# Lecture notes: a nanobody on a TPM domain

Lys133 is the most distinctive residue of this site: a positive charge on a target helix, met by both greasy and polar side chains of the binder. The target is a TPM domain-containing protein from Sphingobacteriaceae, and the binder is a nanobody. Structures and outcomes alike are computed: a model predicts each interface and scores the change in binding, and nothing here is measured.

Target: MNFSLKAILFFLVISTACGQSEKPAALSFPKSSGRVNDFGGIYSPSEEITIDSLIKSFESRSDVEIKVVSLDSTMTTVEGFNSYILRLARYWELGKKSGKDNGVLIGISPAFQRVRITNGLGLEMVLTDVEIKMILDDSMFPLFRKGEYFNGTKVGLTELTRLLEK

Starting design: QVQLVESGGGLVQAGGSLRLSCAASGRISDNYIMGWFRQAPGKERDIVAAISWGDGKTYYADSVKGRFTISRDNAKNTVYLQMNSLKPEDTAVYYCNAFPGKDGPFDWNSSWGQGTQVTVSS

The two are predicted to dock like this:
Amino acid sequence: MNFSLKAILFFLVISTACGQSEKPAALSFPKSSGRVNDFGGIYSPSEEITIDSLIKSFESRSDVEIKVVSLDSTMTTVEGFNSYILRLARYWELGKKSGKDNGVLIGISPAFQRVRITNGLGLEMVLTDVEIKMILDDSMFPLFRKGEYFNGTKVGLTELTRLLEK
Amino acid sequence: QVQLVESGGGLVQAGGSLRLSCAASGRISDNYIMGWFRQAPGKERDIVAAISWGDGKTYYADSVKGRFTISRDNAKNTVYLQMNSLKPEDTAVYYCNAFPGKDGPFDWNSSWGQGTQVTVSS
């Protein structure tokens, strides 16, 4: 609706300066449903429960927060995937509960065959580029290439939580 | 997708040296990391050394620090691994691989090359 409204405008709508509503965050990002957010439909209900339990068990002995998200093909583009996962972690305020910025989001796009593992600044010295690559290349991706998303996620979480507990 | 080809392996006596090369088929983005990895029979693949393509920062596994040097030649799209003071435990197939930093994204269809065999005899 663009006829704003001229009228009203004759006073103020003519030029609104701050925070134009051209980018309402709510239109771009879904709400989190918990630790496992399977918008891409890659896990069965029992597999989601298992992944949730693995994360919950780790979180019971750590103040690090972990979420998994799978994307459907409409949520972003291949070029926008990296930025989308980062912004989603920020939108969900991941890792803010502890005050340490110590969250991890594992973002998976089956449609683009891409993963991003993004972490808060509190974990920059713990999770290195090489460690993330080795988890992905040697633990997760061999299973993802076979379509075994649950098994790949489970092994990847096991390796990731081991690193985080050091 | 950039293709990577390893070369320069061979048989060498303990204490000797080899220089491995990794030639890329095209330009490598500045945000990429080039790494050397190795895998001995029956073992998992391990990182050996890595170099940031853009700023040249390096990483070395503890087992090779002071003996191995990674370097890059941006004009030739090539990464090198100079291996000195070689030990029998350095025997492995050596792989070169390019990957983005942890900010990603990682493509799960990327593959490892054939590698180049390094054999260090005692």
């Amino acid at each position: 609706m663009n006829f704003s409204l001229k009228a009203i405008l004759f006073f103020l709508v003519i030029s609104t300066a701050c925070g134009q509503s051209e980018k309402p965050a709510a239109l771009s990002f879904p709400k989190s449903s918990g630790r496992v957010n399977d918008f891409g439909g890659i896990y069965s209900p029992s597999e989601e429960i298992t992944i949730d339990s693995l994360i919950k068990s780790f979180e019971s002995r750590s103040d690090v927060e972990i979420k998994v998200v799978s994307l459907d093909s409409t949520m972003t583009t291949v070029e926008g995937f990296n930025s989308y996962i980062l912004r989603l972690a920020r939108y969900w305020e991941l890792g803010k509960k502890s005050g340490k910025d110590n969250g991890v989001l594992i973002g998976i796009s089956p449609a683009f065959q891409r993963v991003r593992i993004t972490n808060g600044l509190g974990l920059e010295m713990v999770l290195t580029d090489v460690e993330i690559k080795m988890i992905l290349d040697d633990s997760m991706f061999p299973l993802f290439r076979k379509g075994e998303y649950f098994n790949g996620t489970k092994v990847g979480l096991t390796e990731l939580t081991r690193l985080l507990e050091k | 997708q950039v293709q990577l080809v390893e070369s320069g392996g061979g048989l060498v006596q303990a204490g000797g040296s080899l220089r491995l090369s990794c030639a890329a088929s095209g330009r490598i983005s500045d945000n990429y990391i080039m790494g050397w990895f190795r895998q001995a029979p029956g073992k998992e693949r391990d990182i050996v050394a890595a170099i940031s393509w853009g700023d040249g920062k390096t990483y070395y596994a503890d087992s090779v620090k002071g003996r191995f040097t990674i370097s890059r030649d941006n004009a030739k799209n090539t990464v090198y691994l100079q291996m000195n003071s070689l030990k029998p435990e350095d025997t492995a197939v050596y792989y070169c691989n390019a990957f983005p930093g942890k900010d990603g994204p990682f493509d799960w269809n990327s593959s490892w090359g054939q590698g180049t065999q390094v054999t260090v005899s005692s």

Numbering runs sequentially along each chain, so the binder's numbers do not follow an antibody scheme. In the starting model, the binder's Phe37, Asn97, Phe99, Phe106 and Trp112 all meet Lys133. Elsewhere in CDR3, Lys102 pairs with the target's Glu124, Asp103 with Arg116 and Asp107 with Arg114, while Trp108 covers a broad patch that includes Ile108, Val115, Phe141 and Tyr149. Each candidate below is compared with the working design, the best so far.

1. The first candidate carries Phe99His/Lys102Asn/Asp107Trp/Trp108Thr, all in CDR3. It is a far poorer predicted binder, and the working design stays as it was. The model finds no settled pose, so there are no new contacts to read. The old ones show what was at stake: Phe99 against Asp129 and Lys133, the charge pairs of Lys102 and Asp107, and the wide coverage by Trp108. The four replacements come together, so none can be blamed alone.

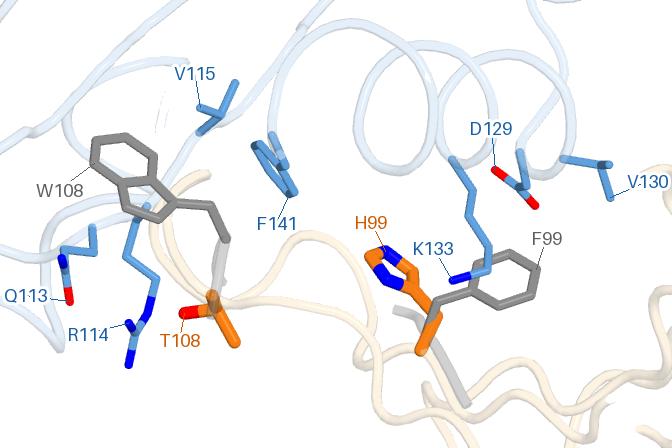
Phe99His and Trp108Thr, laid onto the earlier design's pose, near target residues including Lys133, Val115 and Phe141; the old side chains are gray, the new ones orange and the target's residues blue. Each close-up shows one of several predicted models, with close polar atoms joined by dashes; some don't hold up in repeat predictions, and the text doesn't count them.

2. Next comes Asn97Glu/Asp103Asn, again in CDR3. This candidate is a better predicted binder and becomes the working design. Asn97 hydrogen-bonds to Lys133; Glu97 forms a salt bridge with it, though it also lies near the like charge of Asp137. Asp103 gives up its salt bridge with Arg116, while the backbone of Asn103 hydrogen-bonds to Arg116 and Asn82. The new charge pair at Lys133 may help, but the two replacements are not separated.

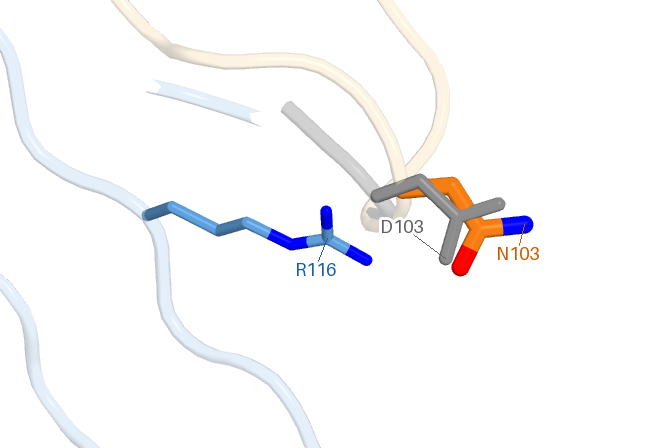
Asp103Asn beside the target's Arg116.

3. Ile33Leu/Tyr59Ala/Gly104Glu/Pro105Asp touches CDR1, CDR2 and CDR3. The result is a better predicted binder, and it is carried forward. Leu33 keeps the contact with Asp129, but Ala59 loses most of Tyr59's contact with Val130. Glu104 gains a hydrogen bond to Asn82. Asp105 stays against Phe81 and Asn82, as Pro105 was, and adds a salt bridge with Arg114. Asn103, unchanged here, now hydrogen-bonds to Asn119. An acid facing Arg114 is a plausible source of gain, though the four replacements share the credit.

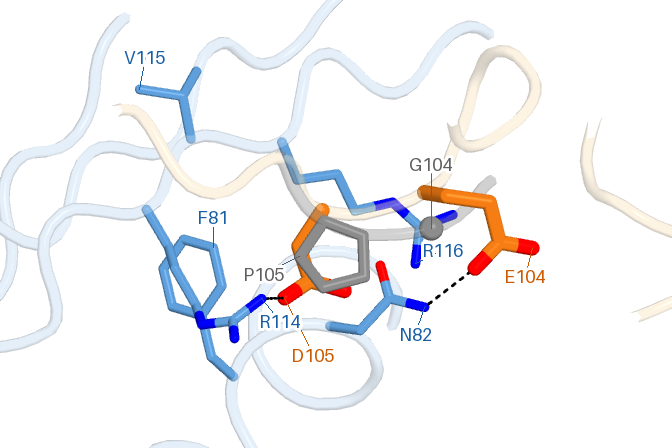
Pro105Asp and Gly104Glu near the target's Phe81, Asn82 and Arg114.

4. Gly101Phe/Asp105Lys follows, both in CDR3. It is a far poorer predicted binder, so the working design is kept. No reliable pose emerges. In the working design Gly101 lies close to Asp129 with little contact, and Asp105 pairs with Arg114. Lysine at 105 would bring a positive charge towards that arginine, a likely source of trouble, but Gly101Phe could contribute just as well.

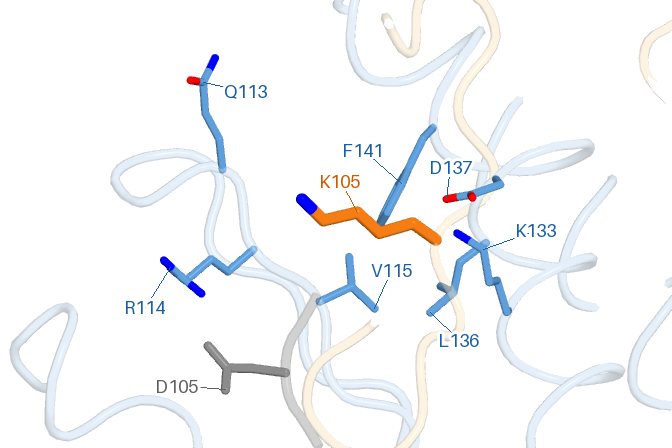
Asp105Lys, laid onto the earlier design's pose, near target residues including Arg114, Lys133 and Phe141.

5. Phe99Leu stands alone in this candidate. It is a far poorer predicted binder and is set aside. Phe99 rests against Lys133 in the working design; with leucine the model settles on no pose. Leucine is greasy but not aromatic, which hints that the ring matters here, although without a pose the contacts cannot confirm it.

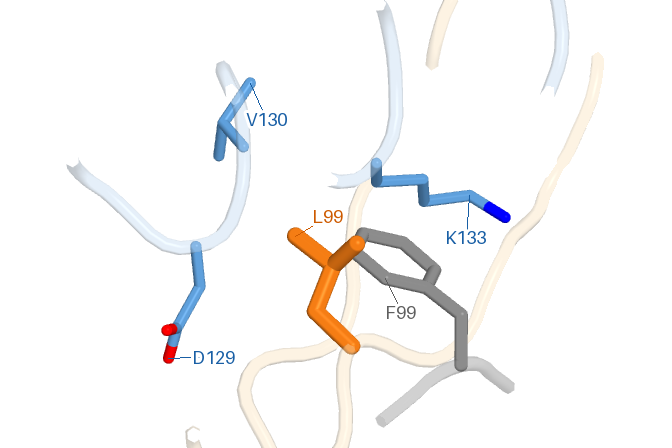
Phe99Leu near the target's Asp129, Val130 and Lys133.

6. Ala50Gly, in CDR2, is the smallest replacement so far. The candidate is a far poorer predicted binder, and the working design stands. Ala50 has only slight contact with Val130, and Gly50 has no steady contact at all. Around it, Leu33 loses Asp129, Phe37 moves from Lys133 to Val130 and Met134, and the side chain of Lys102 loses its hydrogen bond to the backbone of Glu124. These losses fit the direction of the result, but do not clearly account for its size.

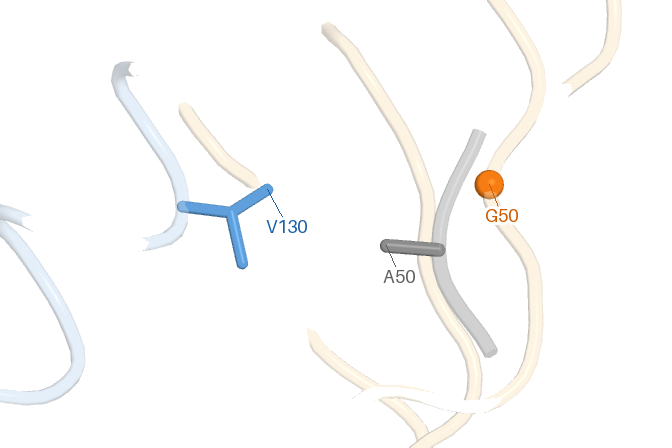
Ala50Gly beside the target's Val130.

7. Phe99Pro returns to CDR3. It is a far poorer predicted binder and goes no further. Pro99 keeps only a trace of the contact with Lys133, and Asn103 loses its hydrogen bonds to Asn119. A new salt bridge between the binder's Arg45 and Asp138 does not make up for this. Proline is smaller than phenylalanine and has no aromatic ring, which probably leaves Lys133 poorly covered.

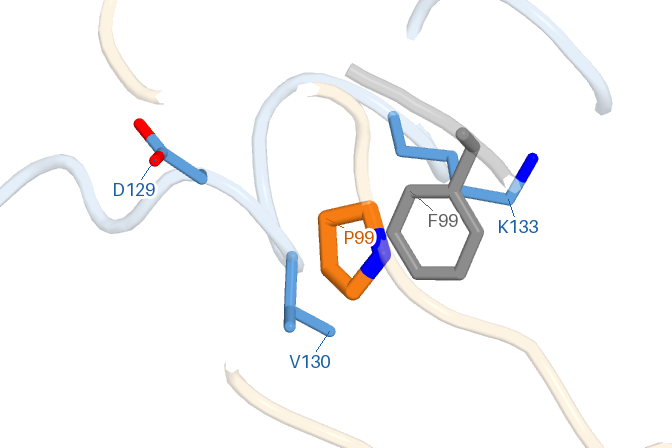
Phe99Pro near the target's Asp129, Val130 and Lys133.

8. Lys102Tyr changes the CDR3 residue that faces Glu124. The candidate is a far poorer predicted binder, and the working design is unchanged. Lys102 has a salt bridge with Glu124, and its side chain hydrogen-bonds to the backbone of Glu124 and Leu127. Tyr102 still touches Glu124, Asp129 and Asn119, and its backbone keeps the hydrogen bond to Asp129, but the charge pair is gone. Neutral tyrosine probably cannot replace a positive charge beside these acids.

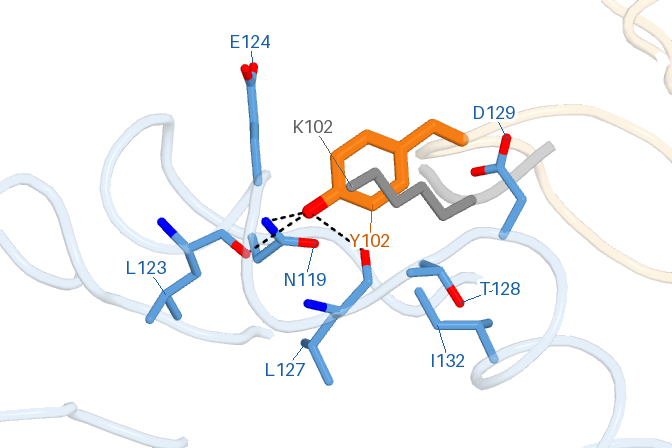
Lys102Tyr near target residues including Glu124, Leu127 and Asp129.

9. Phe99Ile puts a branched greasy side chain at 99. It is a far poorer predicted binder and is not carried forward. Ile99 actually touches more residues than Phe99 did: Asp129 and Val130 as well as Lys133. Yet the whole pose shifts, and Lys102 loses its salt bridge with Glu124. Greasy contact alone seems not to substitute for the aromatic ring.

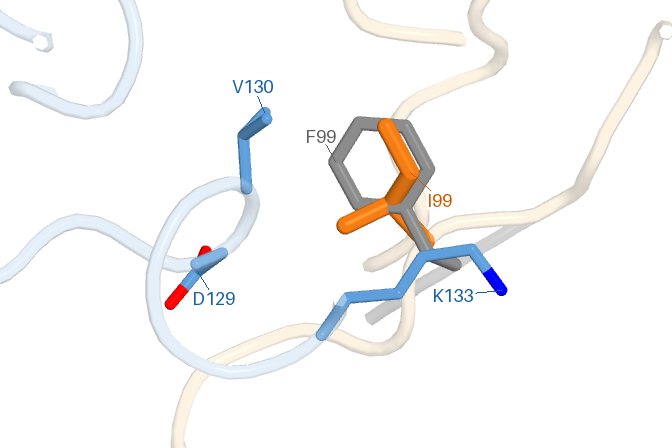
Phe99Ile, with the old binder laid onto the new pose, near the target's Asp129, Val130 and Lys133.

10. Phe99Val is a slightly smaller relative of the last replacement. The outcome is again a far poorer predicted binder, and the working design remains. Val99 also reaches Asp129, Val130 and Lys133, but Leu33 loses Asp129 and the side chain of Lys102 loses its hydrogen bond to the backbone of Glu124. As with isoleucine, a non-aromatic side chain appears to keep local contact while its neighbors lose theirs.

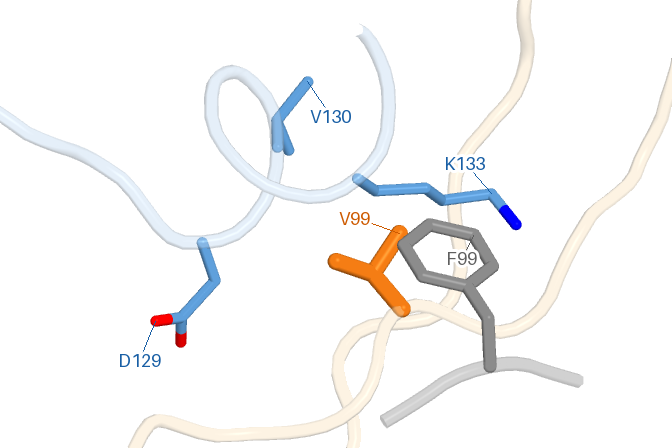
Phe99Val near the target's Asp129, Val130 and Lys133.

11. Ala50Val/Phe99Pro/Phe106Arg/Asp107Leu spans CDR2 and CDR3. It is a far poorer predicted binder, so nothing is carried over. Val50 gains contact with Val130, Lys133 and Met134, and Leu107 settles on Gln113 and Arg114. Arg106 keeps the backbone pairing with Val115 and forms a salt bridge with Asp137, but puts its charge close to Lys133. That repulsion may hurt. Phe99Pro is already far poorer by itself, so the other three cannot be judged separately.

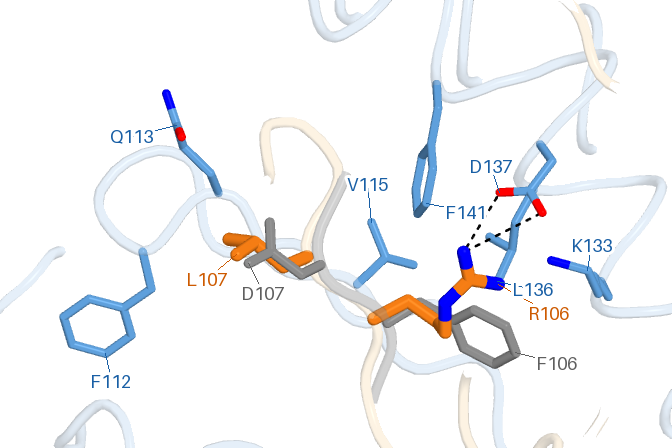
Phe106Arg and Asp107Leu near target residues including Val115, Lys133 and Asp137.

12. Leu33Met/Gly101Glu/Phe106Ala/Asp107Ser draws on CDR1 and CDR3. The candidate is a far poorer predicted binder, and the working design holds. Met33 loses Asp129, and Glu101 sits near that same acid, like charge to like. Ala106 keeps the backbone pairing with Val115 but touches only Phe141, no longer Lys133 or Leu136. Ser107 gains a hydrogen bond to the backbone of Gln113. Lost greasy surface and acid near acid are both plausible causes; the candidate cannot rank them.

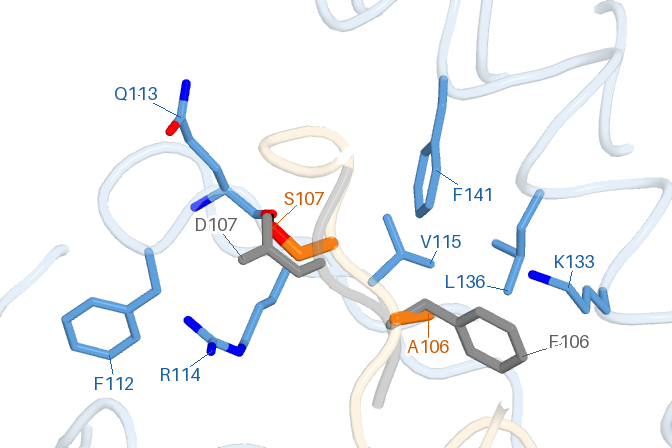
Phe106Ala and Asp107Ser near target residues including Gln113, Lys133, Leu136 and Phe141.

13. Ala59Tyr alters a single CDR2 position. It is a better predicted binder and becomes the working design. Ala59 has little contact with Val130, whereas Tyr59 lies firmly against it. No other contact change is recorded, so the larger side chain covering a greasy residue is the likely reason. It also suggests that Tyr59Ala was not what helped the earlier four-part candidate.

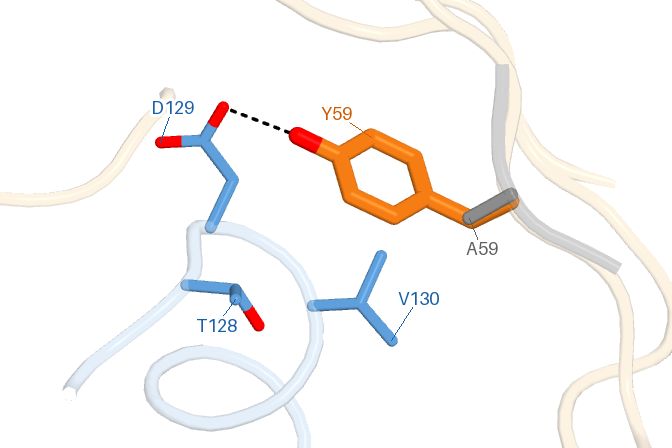
Ala59Tyr near the target's Thr128, Asp129 and Val130.

14. Tyr59Leu/Phe99Leu pairs CDR2 with CDR3. It is a far poorer predicted binder, and the working design stays in place. Leu59 has no steady contact, so Tyr59's hold on Val130 is lost. Leu99 touches Asp129, Val130 and Lys133, while Leu33 loses Asp129 and Phe37 loses Lys133. Phe99Leu alone was already far poorer, so the share due to Tyr59Leu stays unknown.

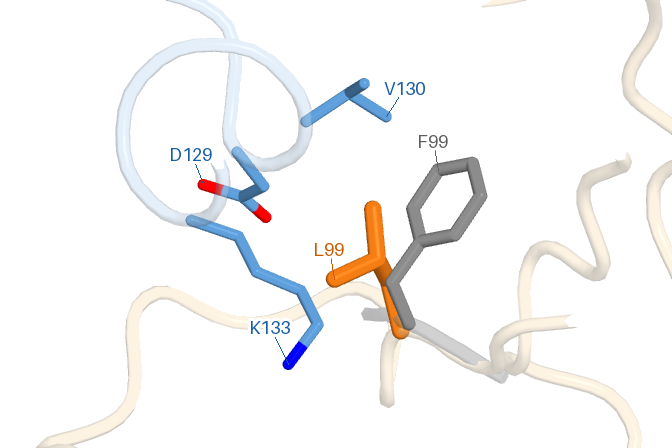
Phe99Leu, with the old binder laid onto the new pose, near the target's Asp129, Val130 and Lys133.

15. Phe106Asn tests one CDR3 position alone. It is a poorer predicted binder, though not by the wide margin seen elsewhere, and the working design is kept. Asn106 retains the backbone pairing with Val115 and still touches Leu136 and Phe141, but loses Lys133. A smaller, polar side chain probably suits this largely greasy pocket less well than phenylalanine.

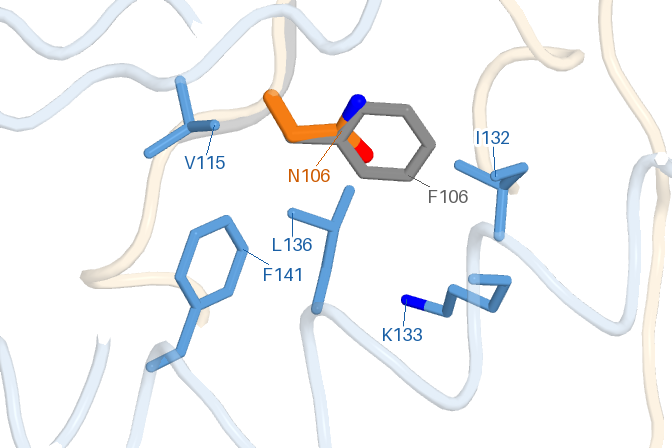
Phe106Asn near target residues including Val115, Lys133, Leu136 and Phe141.

The overall best is therefore the candidate that brought in Ala59Tyr, a far better predicted binder than the starting design. It differs from the start by Ile33Leu, Asn97Glu, Asp103Asn, Gly104Glu and Pro105Asp; position 59 is back to its original tyrosine.

Final design: QVQLVESGGGLVQAGGSLRLSCAASGRISDNYLMGWFRQAPGKERDIVAAISWGDGKTYYADSVKGRFTISRDNAKNTVYLQMNSLKPEDTAVYYCEAFPGKNEDFDWNSSWGQGTQVTVSS

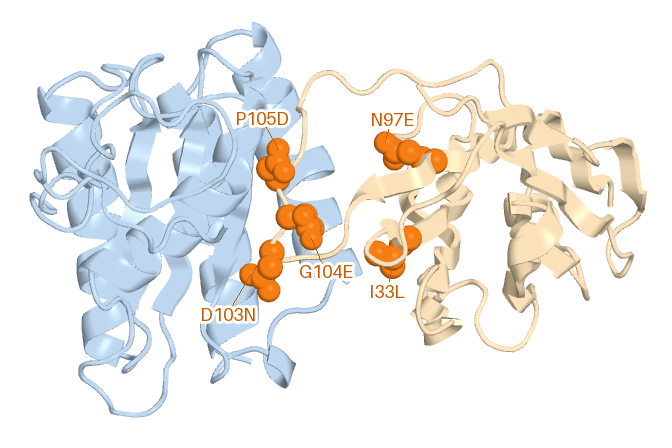
The whole final complex, with the target pale blue, the binder pale orange and the side chains that differ from the start shown as orange spheres.

What does this target want from a binder? The predictions favor an aromatic side chain at 99 against Lys133: leucine, isoleucine, valine and proline each fail to replace phenylalanine on their own, though tyrosine and tryptophan are untried. They favor phenylalanine at 106, against Lys133, Leu136 and Phe141; asparagine is poorer alone, and alanine and arginine appear only in poorer combinations. Tyrosine at 59 is favored for covering Val130.

Charge should answer charge. Lysine at 102 suits Glu124, and tyrosine there is far poorer. Glutamate at 97 for Lys133 and aspartate at 105 for Arg114 fit the same logic, but each arrived with other replacements, as did Asn103, Glu104 and Leu33, so their separate worth is unproven. Trp108 has the broadest contact of all, yet it was changed only in company; keeping it is prudent rather than demonstrated.

As for what to avoid, the predictions speak against glycine at 50, even though alanine there has little contact to lose. They also give reason for caution about bulk or negative charge at 101 near Asp129, and about positive charge at 105 or 106 near Arg114 and Lys133, though those cases all come from combined replacements.